Mutational analysis of a minibinder against an HNH endonuclease motif protein

The target is an HNH endonuclease signature motif containing protein from Sphingobium herbicidovorans, or possibly one domain of it: MPNPLRTLRFQRLPHPAMRQPCIIPINIAPTKQGYVQLKRRDDEGRGKTENLHRIVYRSRKGPIPPGWEVDHICNRRACCNAEHLRCLQRLDHLRVTNRQRNAGRLEEARCYWEAHRHSRHVTGAEMGERFGASQTTGNRWIRIWKAEGCDSL

The starting design is a 64-residue minibinder: MKKKYDYFLNIDTINKKTGEEERAMIISDGGFLTKEQVEKLIEKAKKSPNFKKATVAKIPVERN

Modelled complex:
């Protein structure tokens, strides 16, 4: 059964790092995460939600391989300029995001370990539990920090 | 009969006040835009004096 038509309107928004402007929807609110989503019905009439930038990518650049994600080169999540979109393998996208999160967490963990290591035995299990990692990871952190000579002389 | 393709329609116009291109994307809210709907919408859009271009996108329905 066909659904009502919808007209999406866009503004062009220059971007200092891109040759072409971003293309930003103006008559639909983005999600909390900044993506613009459309409700769609599948062939069986069930409601589905699809990100607009994925629709634009498939329309202009072709199919999205299984296990791949569409990423915004411009870092504007509402942008629908296909020239600002790229496919990344899901594992590569996850590794980049995890590296950024892990770097901040690792710095906090190092500060904690350095603050307490001289007054009591700080185990890898404690580090892992406190900072959301395994005991093995906590052990590896401590081993690396000791080897790097982060001890004061 | 189930459709194998989703249809989307982009209509580019020239804003007379600014001289800039504007884009409207016409889709089916929660469903598919039919080929017949696309054809009728293009004919309607061409009647506007601001009309510049219509681009039809045809993409396979995802089955995953």

The site combines an exposed target strand with a neighboring helix and is rich in arginine. Binder R23, M25 and I27, on the second strand, form backbone hydrogen bonds with target F10, L8 and R6. Binder F8 and I59 rest against the helix, while D6, E21 and E62 form salt bridges with target R40, R12 and R58, respectively. Every structure and outcome here is computed, and none is measured. Each mutant is built on and compared with the baseline, the best design so far.

The first mutant, L33I with L41Y, is predicted to be tolerated, leaving the baseline unchanged. In a binder loop, I33 sits more firmly against target L5. On the binder helix, Y41 retains its contact with that leucine and adds a hydrogen bond to target T7. Binder M25 loses contact with target L8, which may offset these gains.

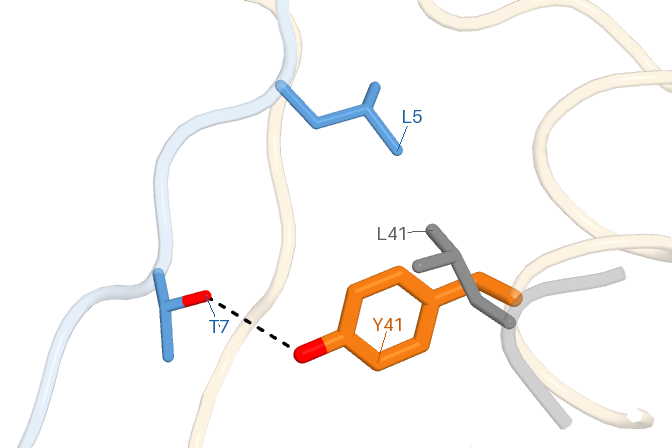
L41Y beside target L5 and T7, with the old side chain gray, the new one orange and target residues blue. The close-ups each come from a single predicted structure, whose polar contacts are dashed; the text goes by what most predictions agree on, which may be fewer bonds.

F8Q with F32V is disfavored by the calculation. In the baseline, F8 on the binder's first strand lies against target I55, and loop residue F32 grazes target R40. The mutant cannot be placed reliably, so the loss of aromatic surface is only a plausible explanation.

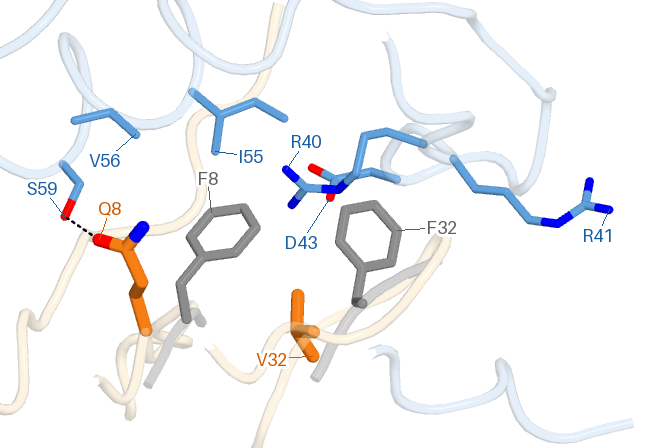
F8Q and F32V with target R40, R41, D43, I55, V56 and S59.

For A24F with K58R, the predicted effect is positive, and both enter the baseline. On the second strand, alanine hardly reaches the target, whereas F24 lies across target T7 and R9, and neighboring binder E22 gains a salt bridge to that arginine. Binder R58, on the third strand, only brushes target S59. The ring, well suited to lying along an arginine, is the likelier contributor, although neither mutation is isolated.

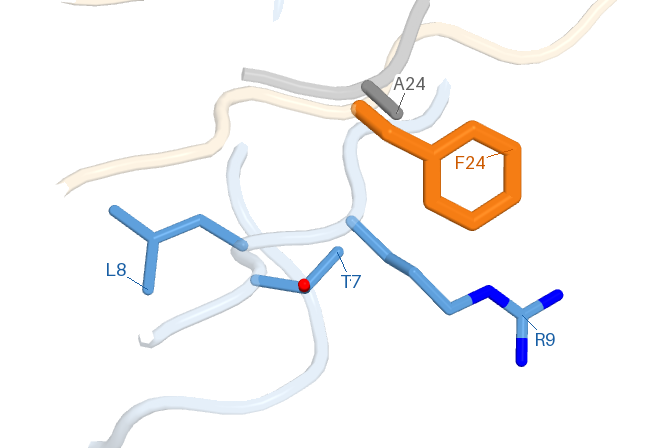
A24F with target T7, L8 and R9.

L33Y with E62D is predicted to be damaging. Binder Y33 gains contact with target L5, while the shorter acid at loop position 62 trades a salt bridge with target R58 for one with R54. Binder M25 also loses its packing against target L8 and L52, so the cost may be partly indirect.

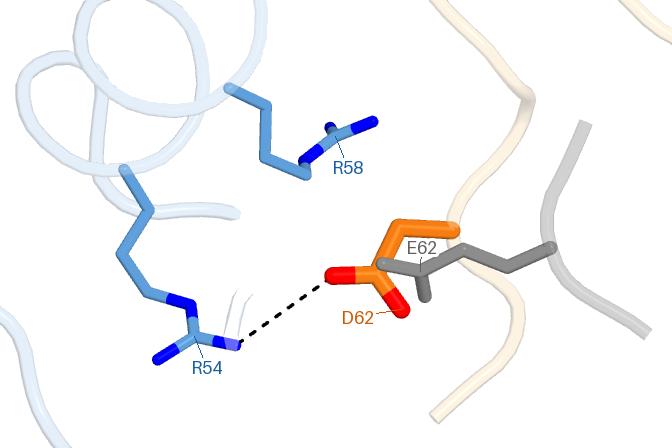
E62D with target R54 and R58.

The calculation is indifferent to R23L with R58S, and the baseline stands. Binder L23 keeps the strand pairing, reaches target I23 and removes a positive charge near target R12, while binder S58 remains peripheral. Lost packing at binder M25 and F32 may cancel any benefit.

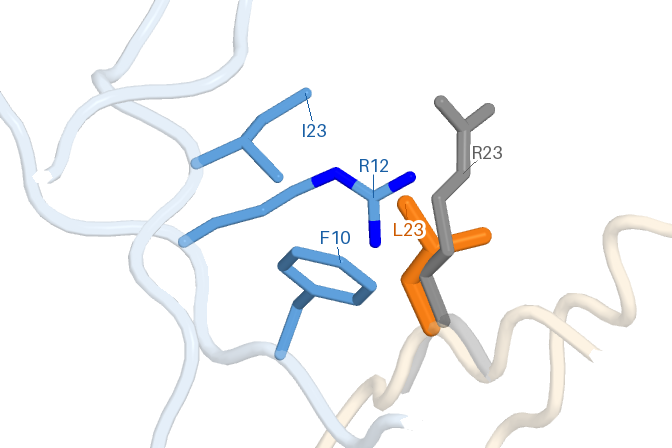
R23L with target F10, R12 and I23.

E21G with P60R has a strongly negative predicted effect. Glycine removes the second strand's salt bridge to target R12 and generally destabilizes strands. On the third strand, arginine adds positive charge where proline lightly touched target R58. Either could matter, but the mutant yields no dependable complex to inspect.

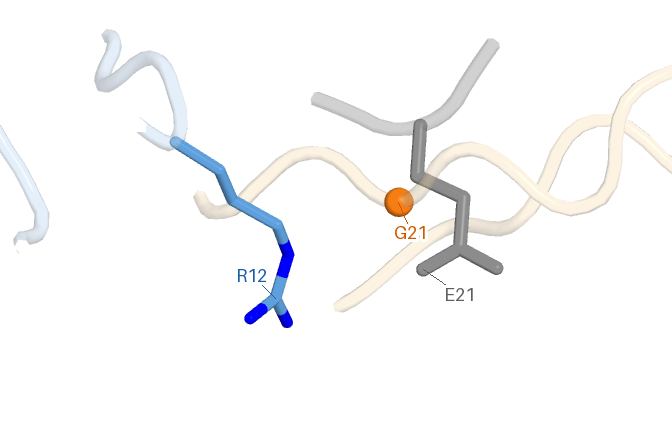
E21G with target R12.

S28M with V38A is strongly favored by the calculation and becomes the baseline. At the end of the second strand, serine makes only glancing contacts, whereas the longer, nonpolar M28 packs against target N3 and L5. Binder D29 also gains a backbone hydrogen bond to target N3. Position 38, on the binder helix, has no lasting target contact before or after, which points to methionine without proving its role.

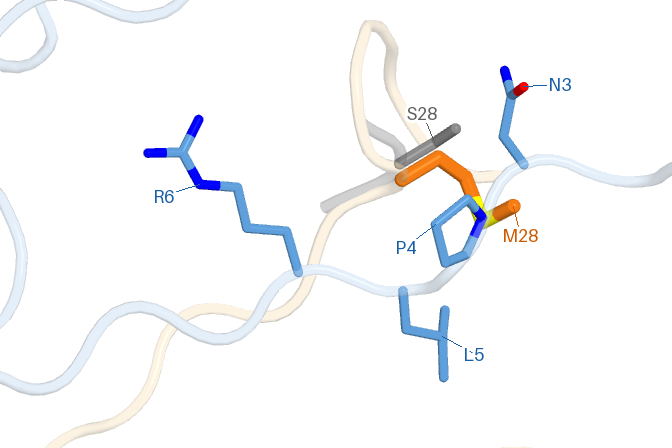
S28M with target N3, P4, L5 and R6.

The single mutation T55R is predicted to be advantageous and is carried forward. Its own contacts do not explain why: threonine at this third-strand position has no persistent partner, and arginine sits near the like charge of target R60. The benefit may be indirect, since binder R23 now packs against target I23, and binder P60 against target R58.

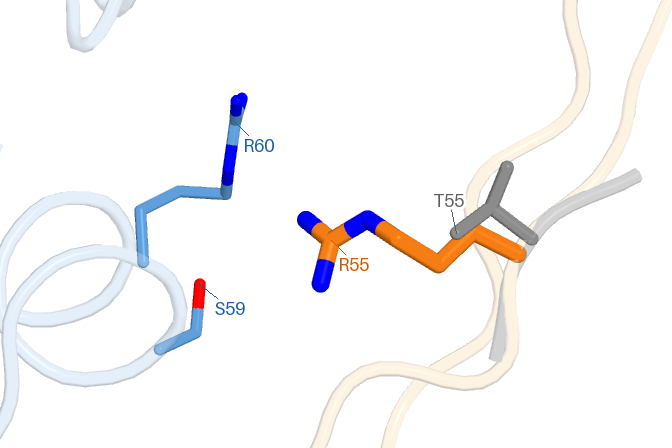
T55R with target S59 and R60.

M25Y is predicted to be severely damaging. From the middle of the paired strand, methionine reaches target L8, F10 and L52. Tyrosine preserves the backbone hydrogen bond and the F10 contact but exchanges both leucines for target V56. This hydrophobic patch appears to suit a flexible side chain better than a rigid ring with a polar tip.

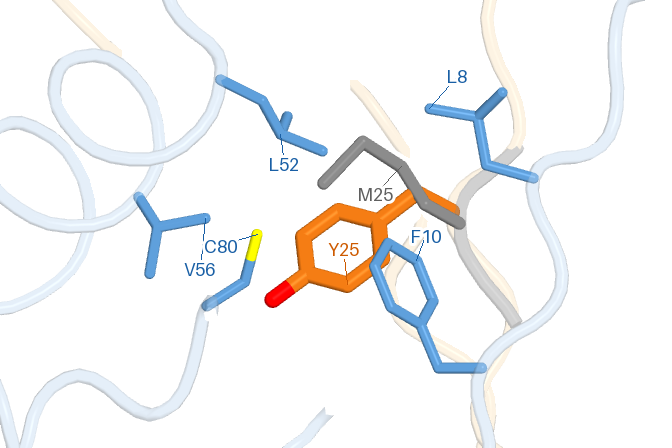
M25Y with target L8, F10, L52, V56 and C80.

For E22Y with D29N, the predicted effect is neutral, and neither is retained. Binder Y22 gives up the salt bridge to target R9. Loop residue N29 still holds target P4 but loses the hydrogen bond to N3, and binder M28 loses its packing. The contacts do not explain why these losses cost so little.

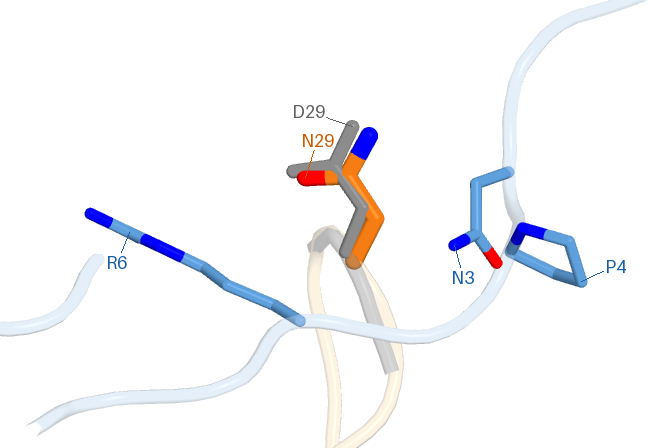
D29N with target N3, P4 and R6.

G30A with I59V is predicted to be tolerated but does not displace the baseline. Loop position 30 switches its backbone hydrogen bond from target R41 to N3, while binder G31 pairs with target K39, perhaps in compensation. On the third strand, valine contacts target I55 and R58 as isoleucine does.

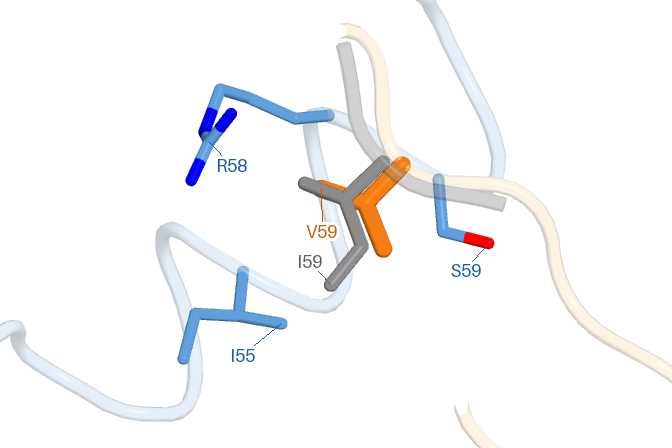
I59V with target I55, R58 and S59.

R23I with I27Q is disfavored by the calculation. Both retain their strand pairing, and the new isoleucine adds contacts with target R12 and L153. Binder Q27, however, loses the packing against target R6 and L38, and binder M28 slips off target L5. Since a similar residue, leucine, was tolerated at binder position 23, the polar replacement at 27 is the more probable cause.

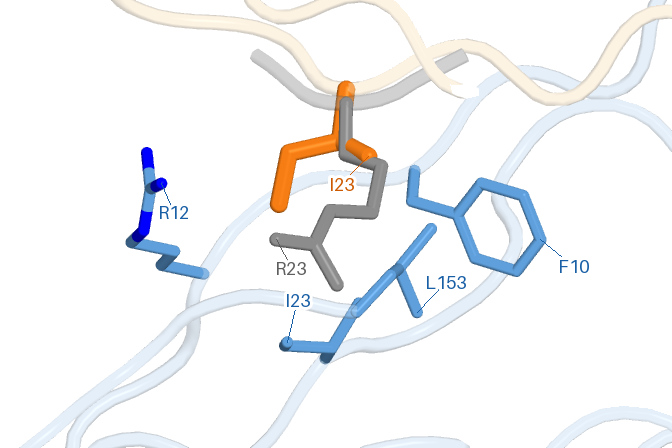
R23I with target F10, R12, I23 and L153.

For R58D with P60K, the predicted effect is strongly negative. Binder D58 gains a hydrogen bond to target S59 and a salt bridge to target R60. Binder K60, however, loses proline's backbone hydrogen bond to target R58 and its packing on target R58 and P63, and the binder shifts position. The new charge pair apparently cannot make up for this disruption.

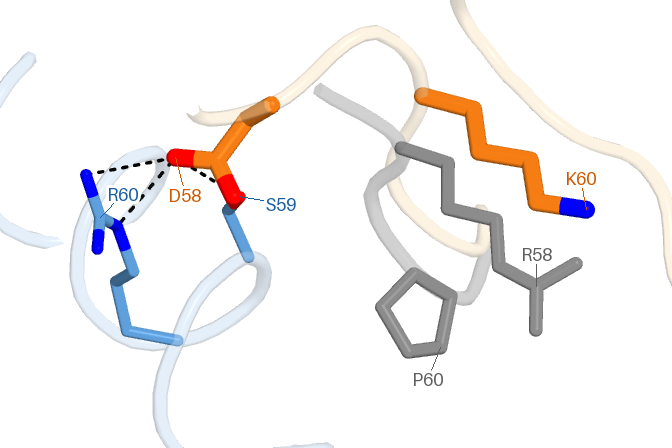
P60K and R58D with target S59 and R60, the old binder superposed on the new pose.

D29I with R55Q is heavily disfavored by the calculation. Binder I29 keeps its hold on target P4 and reaches R6, but loses the hydrogen bond to N3. Binder Q55 makes no stable contact, and the packing gained at binder R23 and P60 with T55R disappears. Undoing that gain may account for part of the decline.

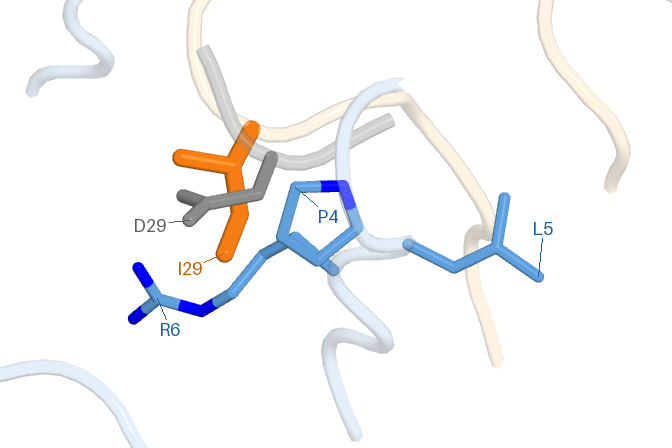
D29I with target P4, L5 and R6.

A57S with P60D, both on the third strand, is predicted to be highly damaging. In the baseline, binder A57 only skims target S59, whereas P60 engages target R58 and P63. The mutant's placement is too uncertain to assign contacts. Loss of proline is a reasonable suspect, since acidic and basic replacements alike accompany large declines, though always alongside another mutation.

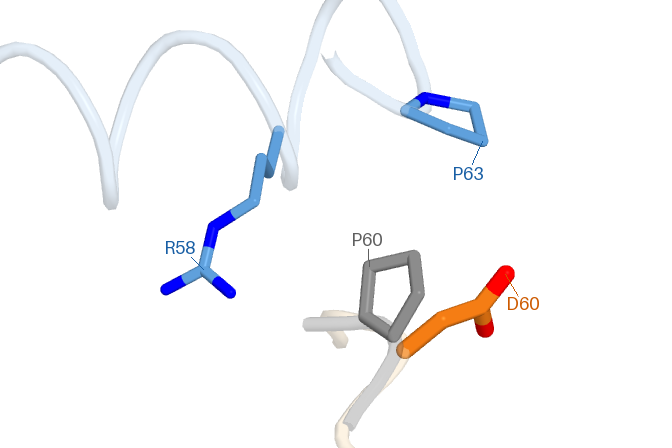
P60D with target R58 and P63.

F24Y with I59S has essentially no predicted effect, so the baseline is kept. Tyrosine covers target T7 and R9 as phenylalanine does. Binder S59 loses contact with target R58 but stays against target I55 and hydrogen bonds to its backbone, which may compensate for the smaller side chain.

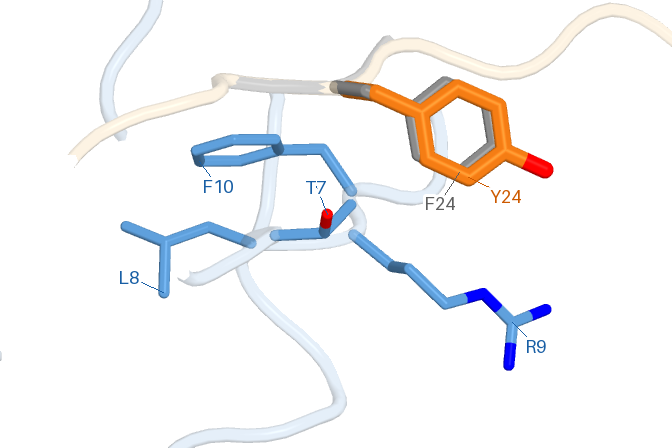
F24Y with target T7, L8, R9 and F10.

With F24W and I26L, the predicted effect is large and negative. Tryptophan still lies on target T7 and R9, but binder L26 largely loses isoleucine's contact with T7. A beta-branched residue may better support the paired strand, or the larger ring may fit less well. The modest contact change does not settle the question.

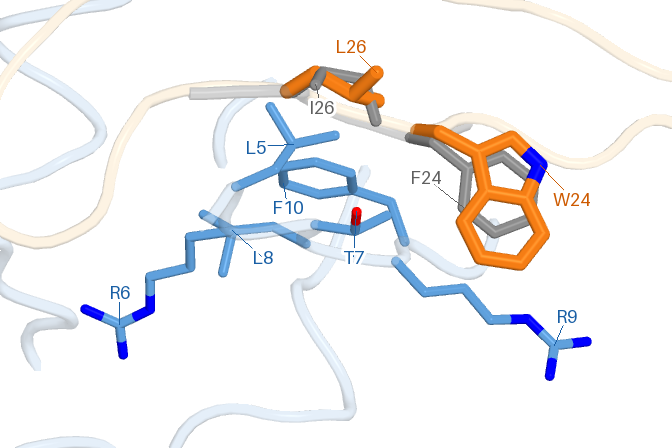
F24W and I26L with target L5, R6, T7, L8, R9 and F10.

F24E with M28S is strongly disfavored by the calculation. Binder E24 keeps both packing partners and forms a salt bridge with target R9, but binder E22 loses its own, so one charge pair merely replaces another. Serine at 28 gives up the packing on target N3 and L5. Removing the ring and the methionine could each contribute.

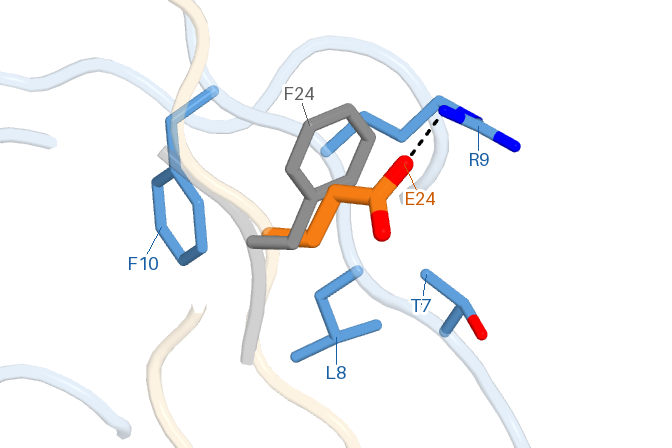
F24E with target T7, L8, R9 and F10.

F24I with G31Q is predicted to be damaging. Isoleucine scarcely reaches target T7 and R9, suggesting that hydrophobicity alone cannot replace the ring. Loop residue Q31 adds a hydrogen bond to target N3, but binder I27 loses contact with target L38, so the loop mutation may share responsibility.

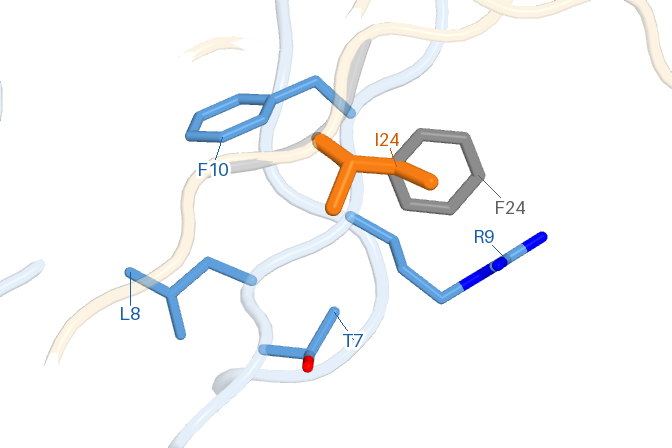
F24I with target T7, L8, R9 and F10.

The best design overall carries A24F, S28M, V38A, T55R and K58R. It is strongly favored over the start by the calculation, and its interface is predicted with confidence. Its sequence is: MKKKYDYFLNIDTINKKTGEEERFMIIMDGGFLTKEQAEKLIEKAKKSPNFKKARVARIPVERN

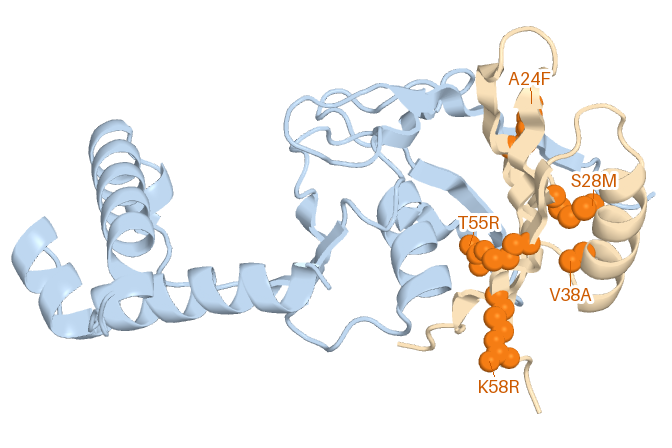
The final complex, with the target pale blue, the binder pale orange and side chains that differ from the start as orange spheres.

The predictions favor a binder whose second strand pairs with the target backbone from R6 to F10 and covers the surrounding surface with largely nonpolar side chains. The clearest preference is for methionine over tyrosine at binder position 25, against target L8, F10 and L52. Paired mutations further suggest phenylalanine or tyrosine at 24 over target T7 and R9, isoleucine at 26 and 27, and methionine at 28 beside target N3 and L5. Along the target helix, the predictions favor binder R55 and, less directly, F8 and P60, while position 59 accepts smaller residues. Glutamates at binder positions 21 and 62 complement the target's arginines.

The changes to avoid, by these predictions, are tyrosine at 25, polar replacements at 8 and 27, and removal of the proline at 60, although only the first is tested alone. Despite the site's positive charge, mutants that gain a salt bridge while giving up established packing are disfavored.